# Substitutions in an antibody Fv against bacterial ribosomal protein uS8

Target, small ribosomal subunit protein uS8: MVTHSDPISDLLIRIKNAGNRSHSSTRIPHFNFGEDILKVLASEGWINGYETIGEKHPGKFLVVSLKYTISDSGDRIPLIQNLKRVSKPSRRVYLKRDEVKRVINGLGTGLISTSQGLLPDREAKKKGLGGEYVAVII

Starting Fv: VH: EVQLVESGGGLVQPGGSLRLSCAASGFSILLDEIHWVRQAPGKGLEWVASILTVIGLTSYADSVKGRFTISADTSKNTAYLQMNSLRAEDTAVYYCARDGSSIGPNDYFQYWGQGTLVTVSS VL: DIQMTQSPSSLSASVGDRVTITCRASQSIGDDLAWYQQKPGKAPKLLIYSASTLASGVPSRFSGSRSGTDFTLTISSLQPEDFATYYCQQFDYPPATFGQGTKVEIK

Modelled complex:
């Protein structure tokens, strides 16, 4: 089990687990970078959105509204199929501007922490920015 | 169930080339890192190379940089290790391996193939 | 590179003995250490990760602990199937490095 020393991994695990269980939403303890991650996921269409509940810790949370598609057989399938944490506390990963490539020709999203904030791979590539490669969503 | 099967080992002369394959099943090599780890006869384990295909990230041990190339073919769910300019000290059983967690902070090798022997000898 | 030094290089023990193997990192690696068991002609098998977490399907007689940069693998009561070579591995700083191994032999 991941300890609270890596809140990014905790956020990703909660989203993955909630999707696998077909939950409509999930709660994540609030942190600023966590909100930045959810903004990118929402803008890239991976989640229906999020809202912040509570005013101050420990009662402050991000509530994520999960997104699903319907299979040919009529089953609910999470839009987020998989998540990979790329840069880890034990091993950081940085890419130069010319090393950033579109994930699966645009069908996935890379989260890149740049000098202009957290960006999807689409925007980082368009702006010619590199940075810390945080995670991949497919 | 997760399985890794290496192939392509054999006898090769110094300076020669050899291509190893790691066929994966039970998971996609696109998202999960694939590693090569080798073990010389009677010796310990040495990490050789890794690939995270989804972003094109590769890494190599200093002992093999410039000579070995790791790659992947997602349509065959297979990773490769192209070994060039082989030396006697490259003689080893070559294993492919995968970590146990795609999200967690620590890397460890939970899944291993059976290994394939590479012998570099005149 | 981070050096991982295992001790002893080999040991002889009887079934039922308590066996302790140590691994020392050349610098701080936190809890980023794994232990593997390897039998002749076989691939390594994961026993412990994150210094002390038991891998799935591994008997509870195996345990791991950390004191600073010193890591210990303990087998509380050695069984016939535990005669093997054991390796530690760190992942805190690339490249991943392994200890040289500890061979556990029947006395």
């Amino acid at each position: 089990m991941v300890t609270h020393s890596d809140p990014i991994s905790d956020l990703l695990i909660r989203i993955k687990n909630a999707g696998n269980r077909s939950h409509s939403s999930t709660r994540i303890p609030h942190f600023n970078f966590g909100e930045d991650i959810l903004k990118v996921l929402a803008s890239e269409g991976w989640i229906n959105g999020y809202e912040t509940i509570g005013e101050k810790h420990p009662g402050k949370f991000l509530v994520v509204s999960l997104k699903y598609t319907i299979s040919d057989s009529g089953d609910r399938i999470p839009l987020i199929q998989n998540l990979k944490r790329v840069s880890k506390p034990s091993r950081r990963v940085y890419l130069k501007r010319d090393e950033v490539k579109r994930v699966i020709n645009g069908l996935g999203t890379g989260l890149i922490s740049t000098s202009q904030g957290l960006l999807p791979d689409r925007e980082a590539k368009k702006k010619g920015l590199g940075g810390e490669y945080v995670a991949v969503i497919i | 169930e997760v399985q890794l099967v290496e192939s392509g080992g054999g006898l090769v002369q110094p300076g020669g080339s050899l291509r190893l394959s790691c066929a994966a099943s039970g998971f996609s090599i696109l998202l999960d890192e694939i590693h090569w780890v080798r073990q010389a006869p009677g010796k310990g384990l040495e990490w050789v190379a890794s690939i995270l295909t989804v972003i094109g990230l590769t890494s190599y041990a200093d002992s093999v940089k410039g000579r070995f190339t790791i790659s992947a073919d997602t349509s065959k769910n297979t990773a490769y290790l192209q070994m060039n300019s082989l030396r006697a000290e490259d003689t080893a059983v070559y294993y492919c391996a995968r970590d146990g967690s795609s999200i967690g902070p620590n890397d460890y090798f939970q899944y291993w193939g059976q290994g394939t022997l590479v012998t570099v000898s005149s | 590179d981070i050096q991982m030094t295992q001790s002893p290089s080999s040991l002889s023990a009887s079934v039922g003995d308590r066996v302790t193997i140590t691994c020392r990192a050349s610098q701080s690696i936190g809890d980023d250490l794994a232990w593997y068991q390897q039998k002749p002609g076989k691939a390594p098998k994961l026993l412990i990760y994150s210094a002390s977490t038991l891998a799935s399907g591994v008997p509870s007689r195996f345990s791991g602990s950390r004191s600073g940069t010193d890591f210990t693998l303990t087998i509380s009561s050695l069984q016939p199937e535990d005669f093997a070579t054991y390796y530690c591995q760190q992942f805190d700083y690339p490249p991943a490095t392994f200890g040289q191994g500890t061979k556990v032999e029947i006395k």

The site on uS8 spans a helix (S9, L12, I13, K16), a strand surface (N82 to R85, V93, Y133, V136, I138) and loops bearing hydrophobic V86 and I104, polar S90, and basic K88 and R91. Binder residues are marked VH or VL, and unmarked residues belong to the target. Numbering is sequential along each chain. All structures and outcomes here are computed predictions, plausible but untested by experiment.

Trial 1. VH L30F + I55L + S102G + P105K is applied to the starting Fv, the first baseline. VH L30 rests on I104 and VH I55 on Y133, while VH S102 hydrogen-bonds to L83 and R85, and the VH P105 backbone to S90. Predicted affinity falls sharply. No reliable pose emerges, so the damage cannot be traced to one substitution.

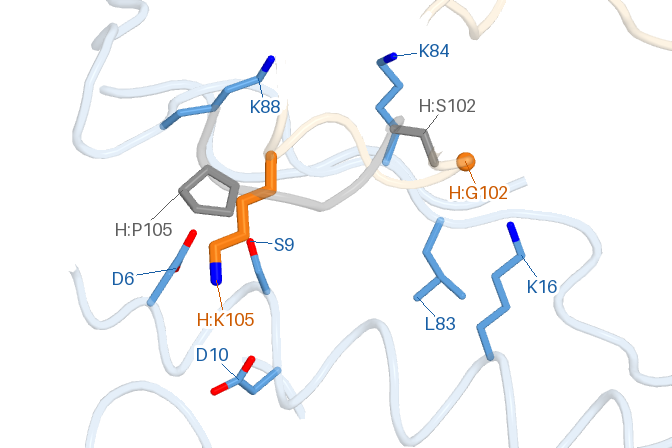
VH P105K + S102G near K16, L83, K84 and K88, with old side chains gray, new ones orange and target residues blue. These views use one predicted model apiece and draw its polar contacts as dashes; the text goes by what most predictions agree on, which may be fewer bonds.

Trial 2. VH L31M + VL F91Y replaces a leucine lying against N82 and I138 and a phenylalanine that grazes S90. The modelled interface improves, and this becomes the baseline. VH M31 keeps both contacts and adds L83, K84 and V136, whereas VL Y91 makes no lasting contact. Flexible methionine spreading across the strands is the likelier cause, though it is not tested alone. Nearby, VH I55 gains V86 and V136, and VH D99 loses its salt bridge to K84.

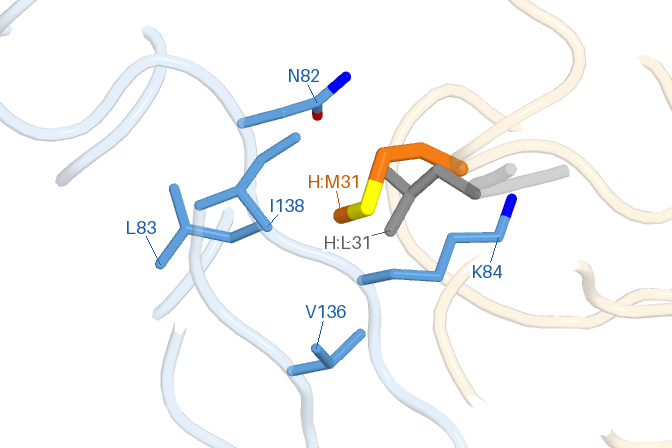
VH L31M with N82, L83, K84, V136 and I138.

Trial 3. VH I55R + L57Y alters two CDR-H2 residues, the first covering V86, Y133 and V136, the second V93. The variant scores far below the baseline and cannot be placed with confidence. A charge on this hydrophobic patch is probably costly, and the larger tyrosine may add crowding.

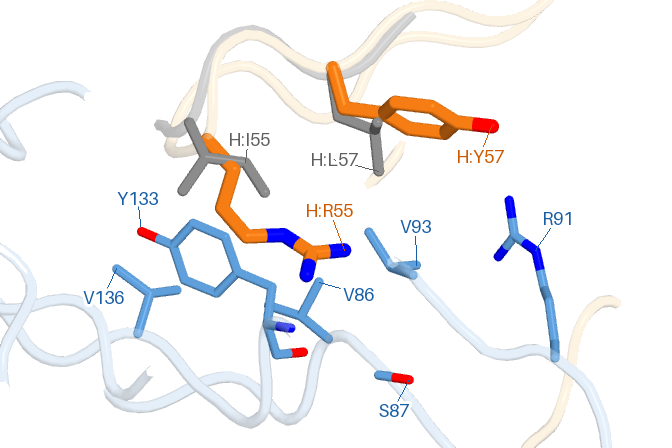
VH I55R + L57Y laid onto the earlier pose, near V86, V93, Y133 and V136.

Trial 4. The substitutions are VH V54Y + S102R + P105L + D107Y. In that order, the old residues touch I104 and V136, hydrogen-bond to K16, contact R85 and K88, and form a salt bridge with R91. Predicted binding is greatly reduced, with no dependable pose. Removing an acid and adding an arginine beside so many basic residues may be responsible.

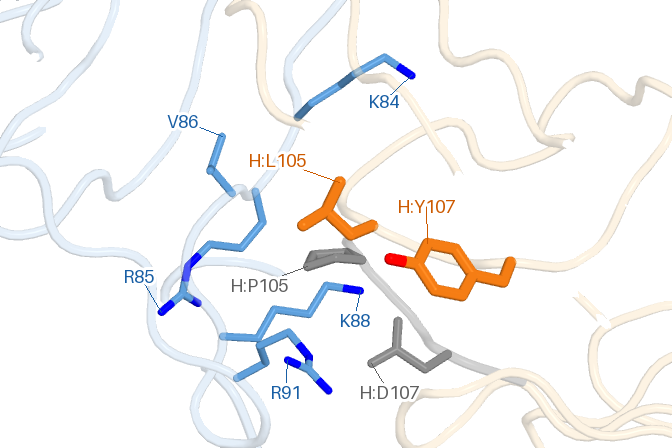
VH P105L + D107Y with R85, K88 and R91.

Trial 5. VH T53P + S101D + I103V + G104L changes one well-engaged residue, VH I103, which contacts L12, I13, K16 and L83. The others touch the target lightly or not at all. Predicted affinity rises, and all four are carried forward. VH V103 loses L12 and L83 but keeps its backbone hydrogen bond to R85, and VH L104 now meets S9. That contact may help, as may stiffening of CDR-H2 by proline, but the contacts alone do not explain the gain.

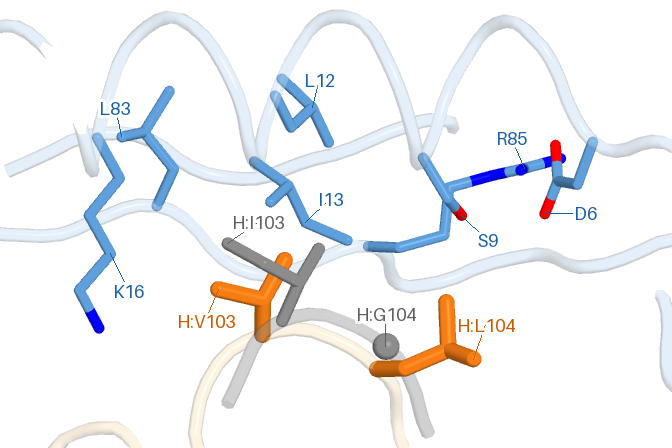
VH I103V + G104L with S9, L12, I13, K16, L83 and R85.

Trial 6. In VH I55V + D101I + P105N + D107S, the isoleucine being replaced covers the V86 patch and the proline lies against R85 and K88. VH D101 brushes K84, and VH D107 pairs with R91. The modelled interface deteriorates severely, leaving the pose uncertain. Losing two acids against a basic surface is a plausible reason, although lost packing could also matter.

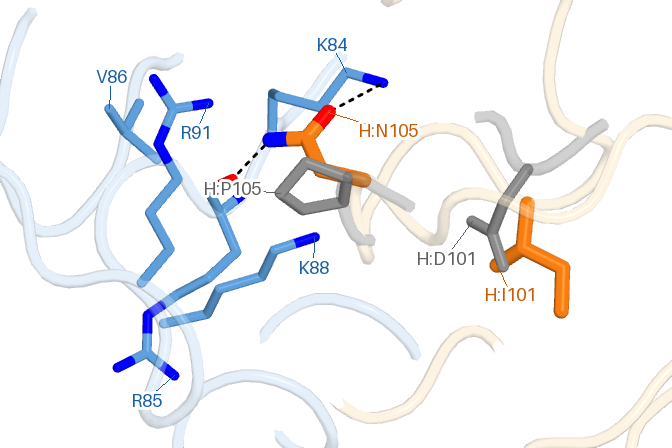
VH P105N + D101I with K84, R85, K88 and R91.

Trial 7. VH D32E + L52F + G100A lengthens an acid paired with K84, enlarges a leucine that only skims K84 and V86, and replaces a glycine with no stable contact. This scores above the baseline and takes its place. VH E32 retains the salt bridge, VH F52 settles against K84 and V136, and VH A100 stays out of contact. The ring probably fills space that leucine left open, though its effect is not isolated.

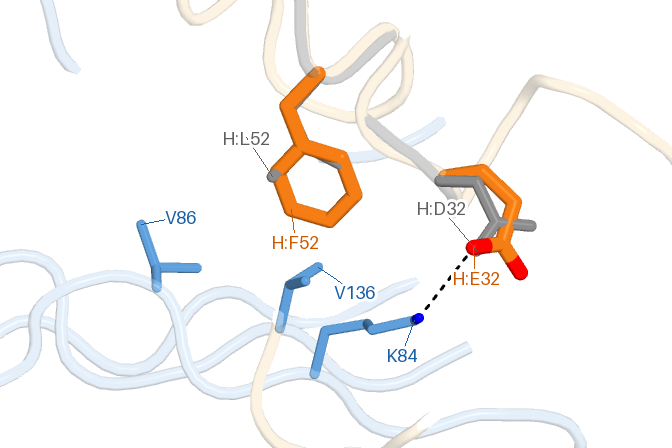
VH L52F + D32E with K84, V86 and V136.

Trial 8. VH L104G + P105Y removes a leucine now lying on R85 and K88, and a proline that touches K84 and R85 and hydrogen-bonds to K88 through its backbone. Predicted affinity falls steeply. VH G104 scarcely reaches S9, while VH Y105 meets D6 and K88 without the hydrogen bond. The loop seems to lose both packing and a backbone anchor.

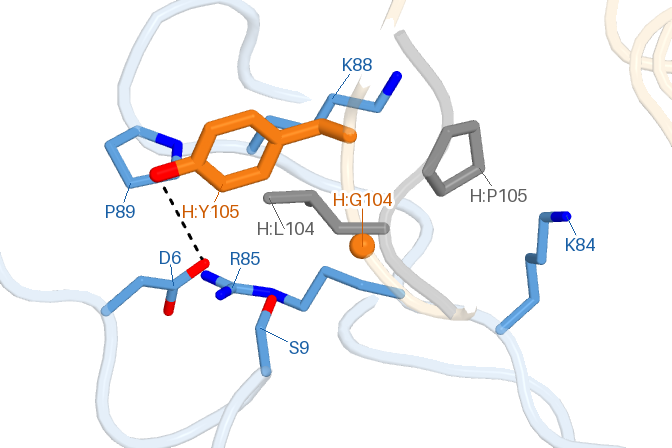
VH P105Y + L104G with D6, S9, K84, R85 and K88.

Trial 9. VH I55W + VL D32L exchanges the isoleucine on V86, Y133 and V136, along with an aspartate that has no regular target partner. Predicted binding is much reduced, and the model finds no convincing pose. Leucine, arginine, valine and tryptophan at VH 55 have all accompanied large losses. The patch may favor isoleucine's particular shape, but each variant carried other substitutions.

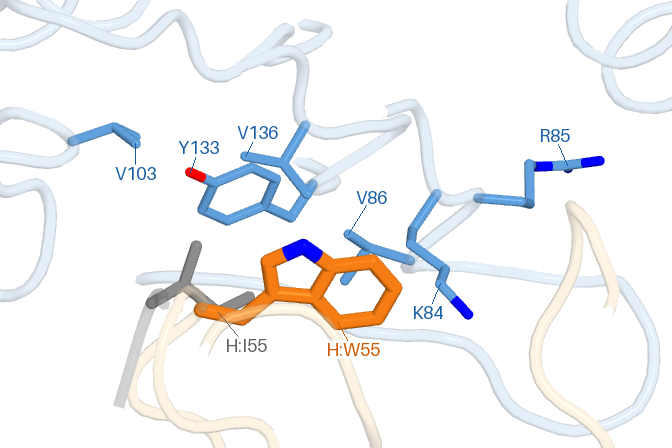
VH I55W laid onto the earlier pose, near V86, Y133 and V136.

Trial 10. VH V103P + P105R replaces the valine on L12, I13 and K16 and the proline beside K84, R85 and K88. The modelled interface improves, giving a new baseline. VH P103 adds L83 and preserves the backbone bond to R85. VH R105 keeps the bond to K88 and adds hydrogen bonds to the R85 and V86 backbone. These bonds, perhaps with a stiffer loop, appear to outweigh repulsion from nearby K88.

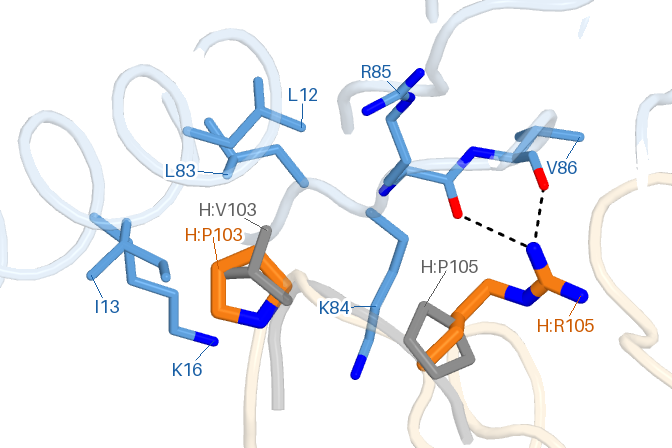
VH V103P + P105R with L12, I13, K16 and L83 to V86.

Trial 11. VH L104F + R105W puts aromatic rings in place of the leucine now on S9 and I13 and the arginine bonded to R85, V86 and K88. The pair scores far below the baseline. VH F104 keeps the leucine's contacts, but VH W105 merely leans on K88, and VH P103 loses L12 and K16. The missing hydrogen bonds are the likeliest cause.

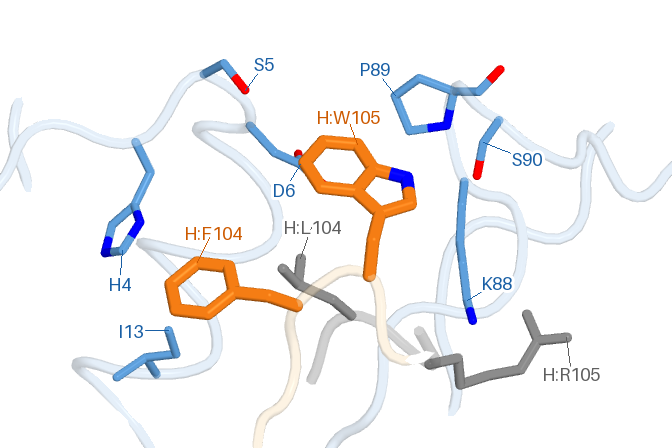
VH R105W + L104F near I13, K88 and S90, with the old binder laid onto the new pose.

Trial 12. VH V54I + L104R changes the valine against I104 and V136 and the leucine against S9 and I13. Predicted binding is essentially unchanged, so the baseline stays. VH I54 additionally reaches V103, and VH R104 keeps the helix contacts while forming a salt bridge with D10. The cost of stripping water from those charges may cancel the benefit.

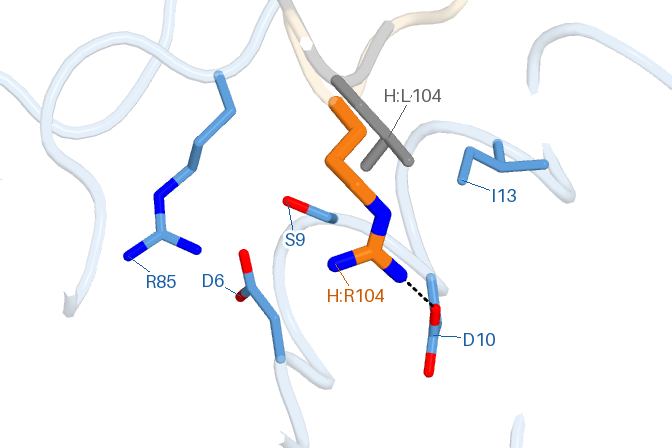
VH L104R with S9, D10 and I13.

Trial 13. VH S102G + VH L104V + VL D92L replaces a serine whose backbone bonds to K84, the leucine on S9 and I13, and an aspartate grazing H4 and S90. The variant scores about level with the baseline and is not kept. VH G102 retains its bond, which needs no side chain. VH V104 loses S9, while VL L92 packs against and hydrogen-bonds to S90, so small gains and losses may balance.

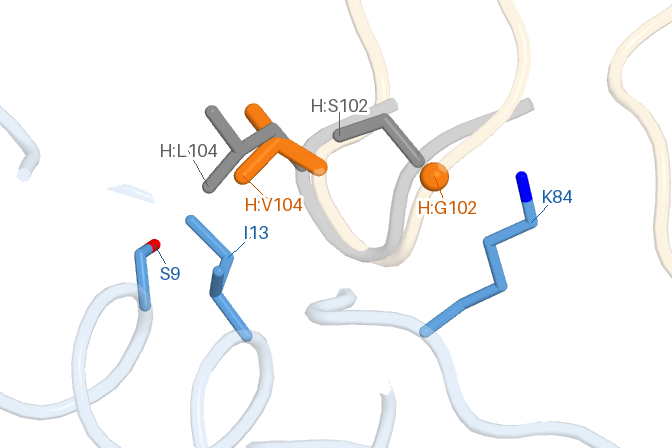
VH L104V + S102G with S9, I13 and K84.

Trial 14. VH L30Y + VL I29T + VL P94W alters the leucine on I104, an isoleucine without stable contacts, and the proline on S90 and R91. Predicted affinity holds roughly steady, and the baseline is retained. VH Y30 still meets I104, and VL W94 touches R91 and forms a backbone bond with S90. Both positions seem to have room for a ring without profiting from it.

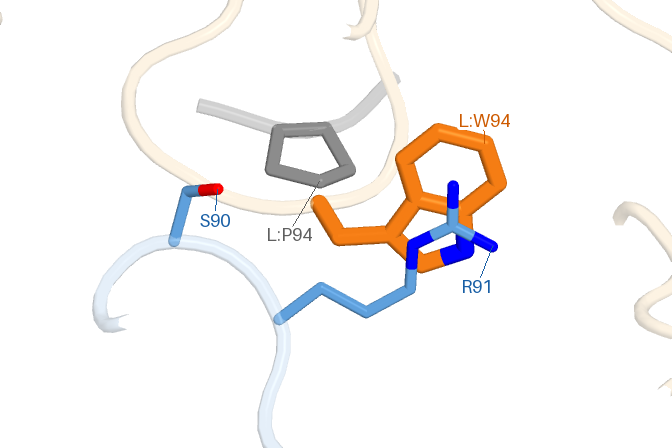
VL P94W with S90 and R91.

Trial 15. VH L30K + V54L + P103V + R105G changes both residues touching I104, the proline on the helix, and the arginine bonded to R85 and V86. The modelled interface deteriorates badly, and no trustworthy pose remains. Valine served at VH 103 in earlier baselines, so suspicion falls more on losing the arginine or disturbing the hydrophobic contacts around I104.

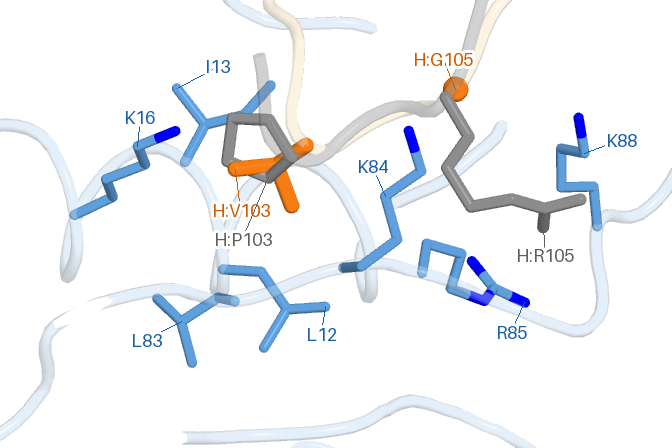
VH P103V + R105G with L12, I13, K16, R85 and K88.

Trial 16. VH L104M + VL Y93S replaces the leucine on S9 and I13 and a tyrosine on S90. Predicted binding is about the same, and neither is adopted. VH M104 makes the same contacts as leucine, while VL S93 lets go of S90, suggesting that this contact contributes little.

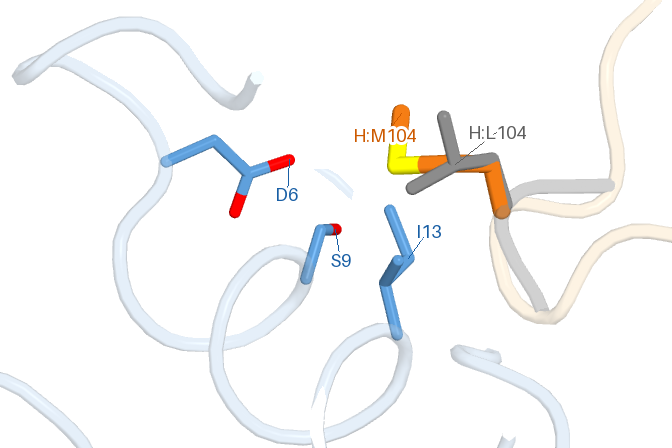
VH L104M with D6, S9 and I13.

The best design comes from trial 10 and scores far above the start, with a confidently modelled interface. It carries VH L31M + D32E + L52F + T53P + G100A + S101D + I103P + G104L + P105R and VL F91Y.

Final Fv: VH: EVQLVESGGGLVQPGGSLRLSCAASGFSILMEEIHWVRQAPGKGLEWVASIFPVIGLTSYADSVKGRFTISADTSKNTAYLQMNSLRAEDTAVYYCARDADSPLRNDYFQYWGQGTLVTVSS VL: DIQMTQSPSSLSASVGDRVTITCRASQSIGDDLAWYQQKPGKAPKLLIYSASTLASGVPSRFSGSRSGTDFTLTISSLQPEDFATYYCQQYDYPPATFGQGTKVEIK

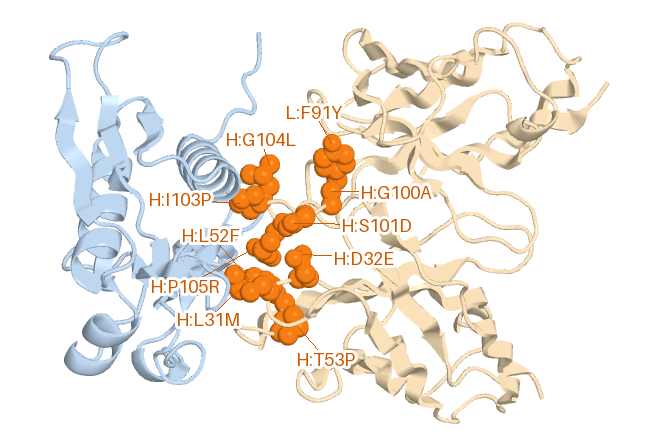
The final complex, with the target pale blue, the binder pale orange and side chains that differ from the start as orange spheres.

Against uS8, the predictions favor close hydrophobic coverage of the strands and adjoining loops: methionine at VH 31, phenylalanine at VH 52, isoleucine at VH 55 and aliphatic residues at VH 54 and 57, with an acid at VH 32 to pair with K84. In CDR-H3 they favor proline at VH 103 against the helix, a side chain at VH 104 that reaches I13, and arginine at VH 105 to hydrogen-bond to the target backbone. VH 104 accepts varied chemistry, and VH 30 and VL 92 to 94 also allow some change.

The predictions disfavor replacing VH I55, placing aromatics or glycine at VH 105, and removing the acid at VH 107, although its salt bridge is not among the final contacts. Because every trial combines substitutions, each of these preferences is an inference.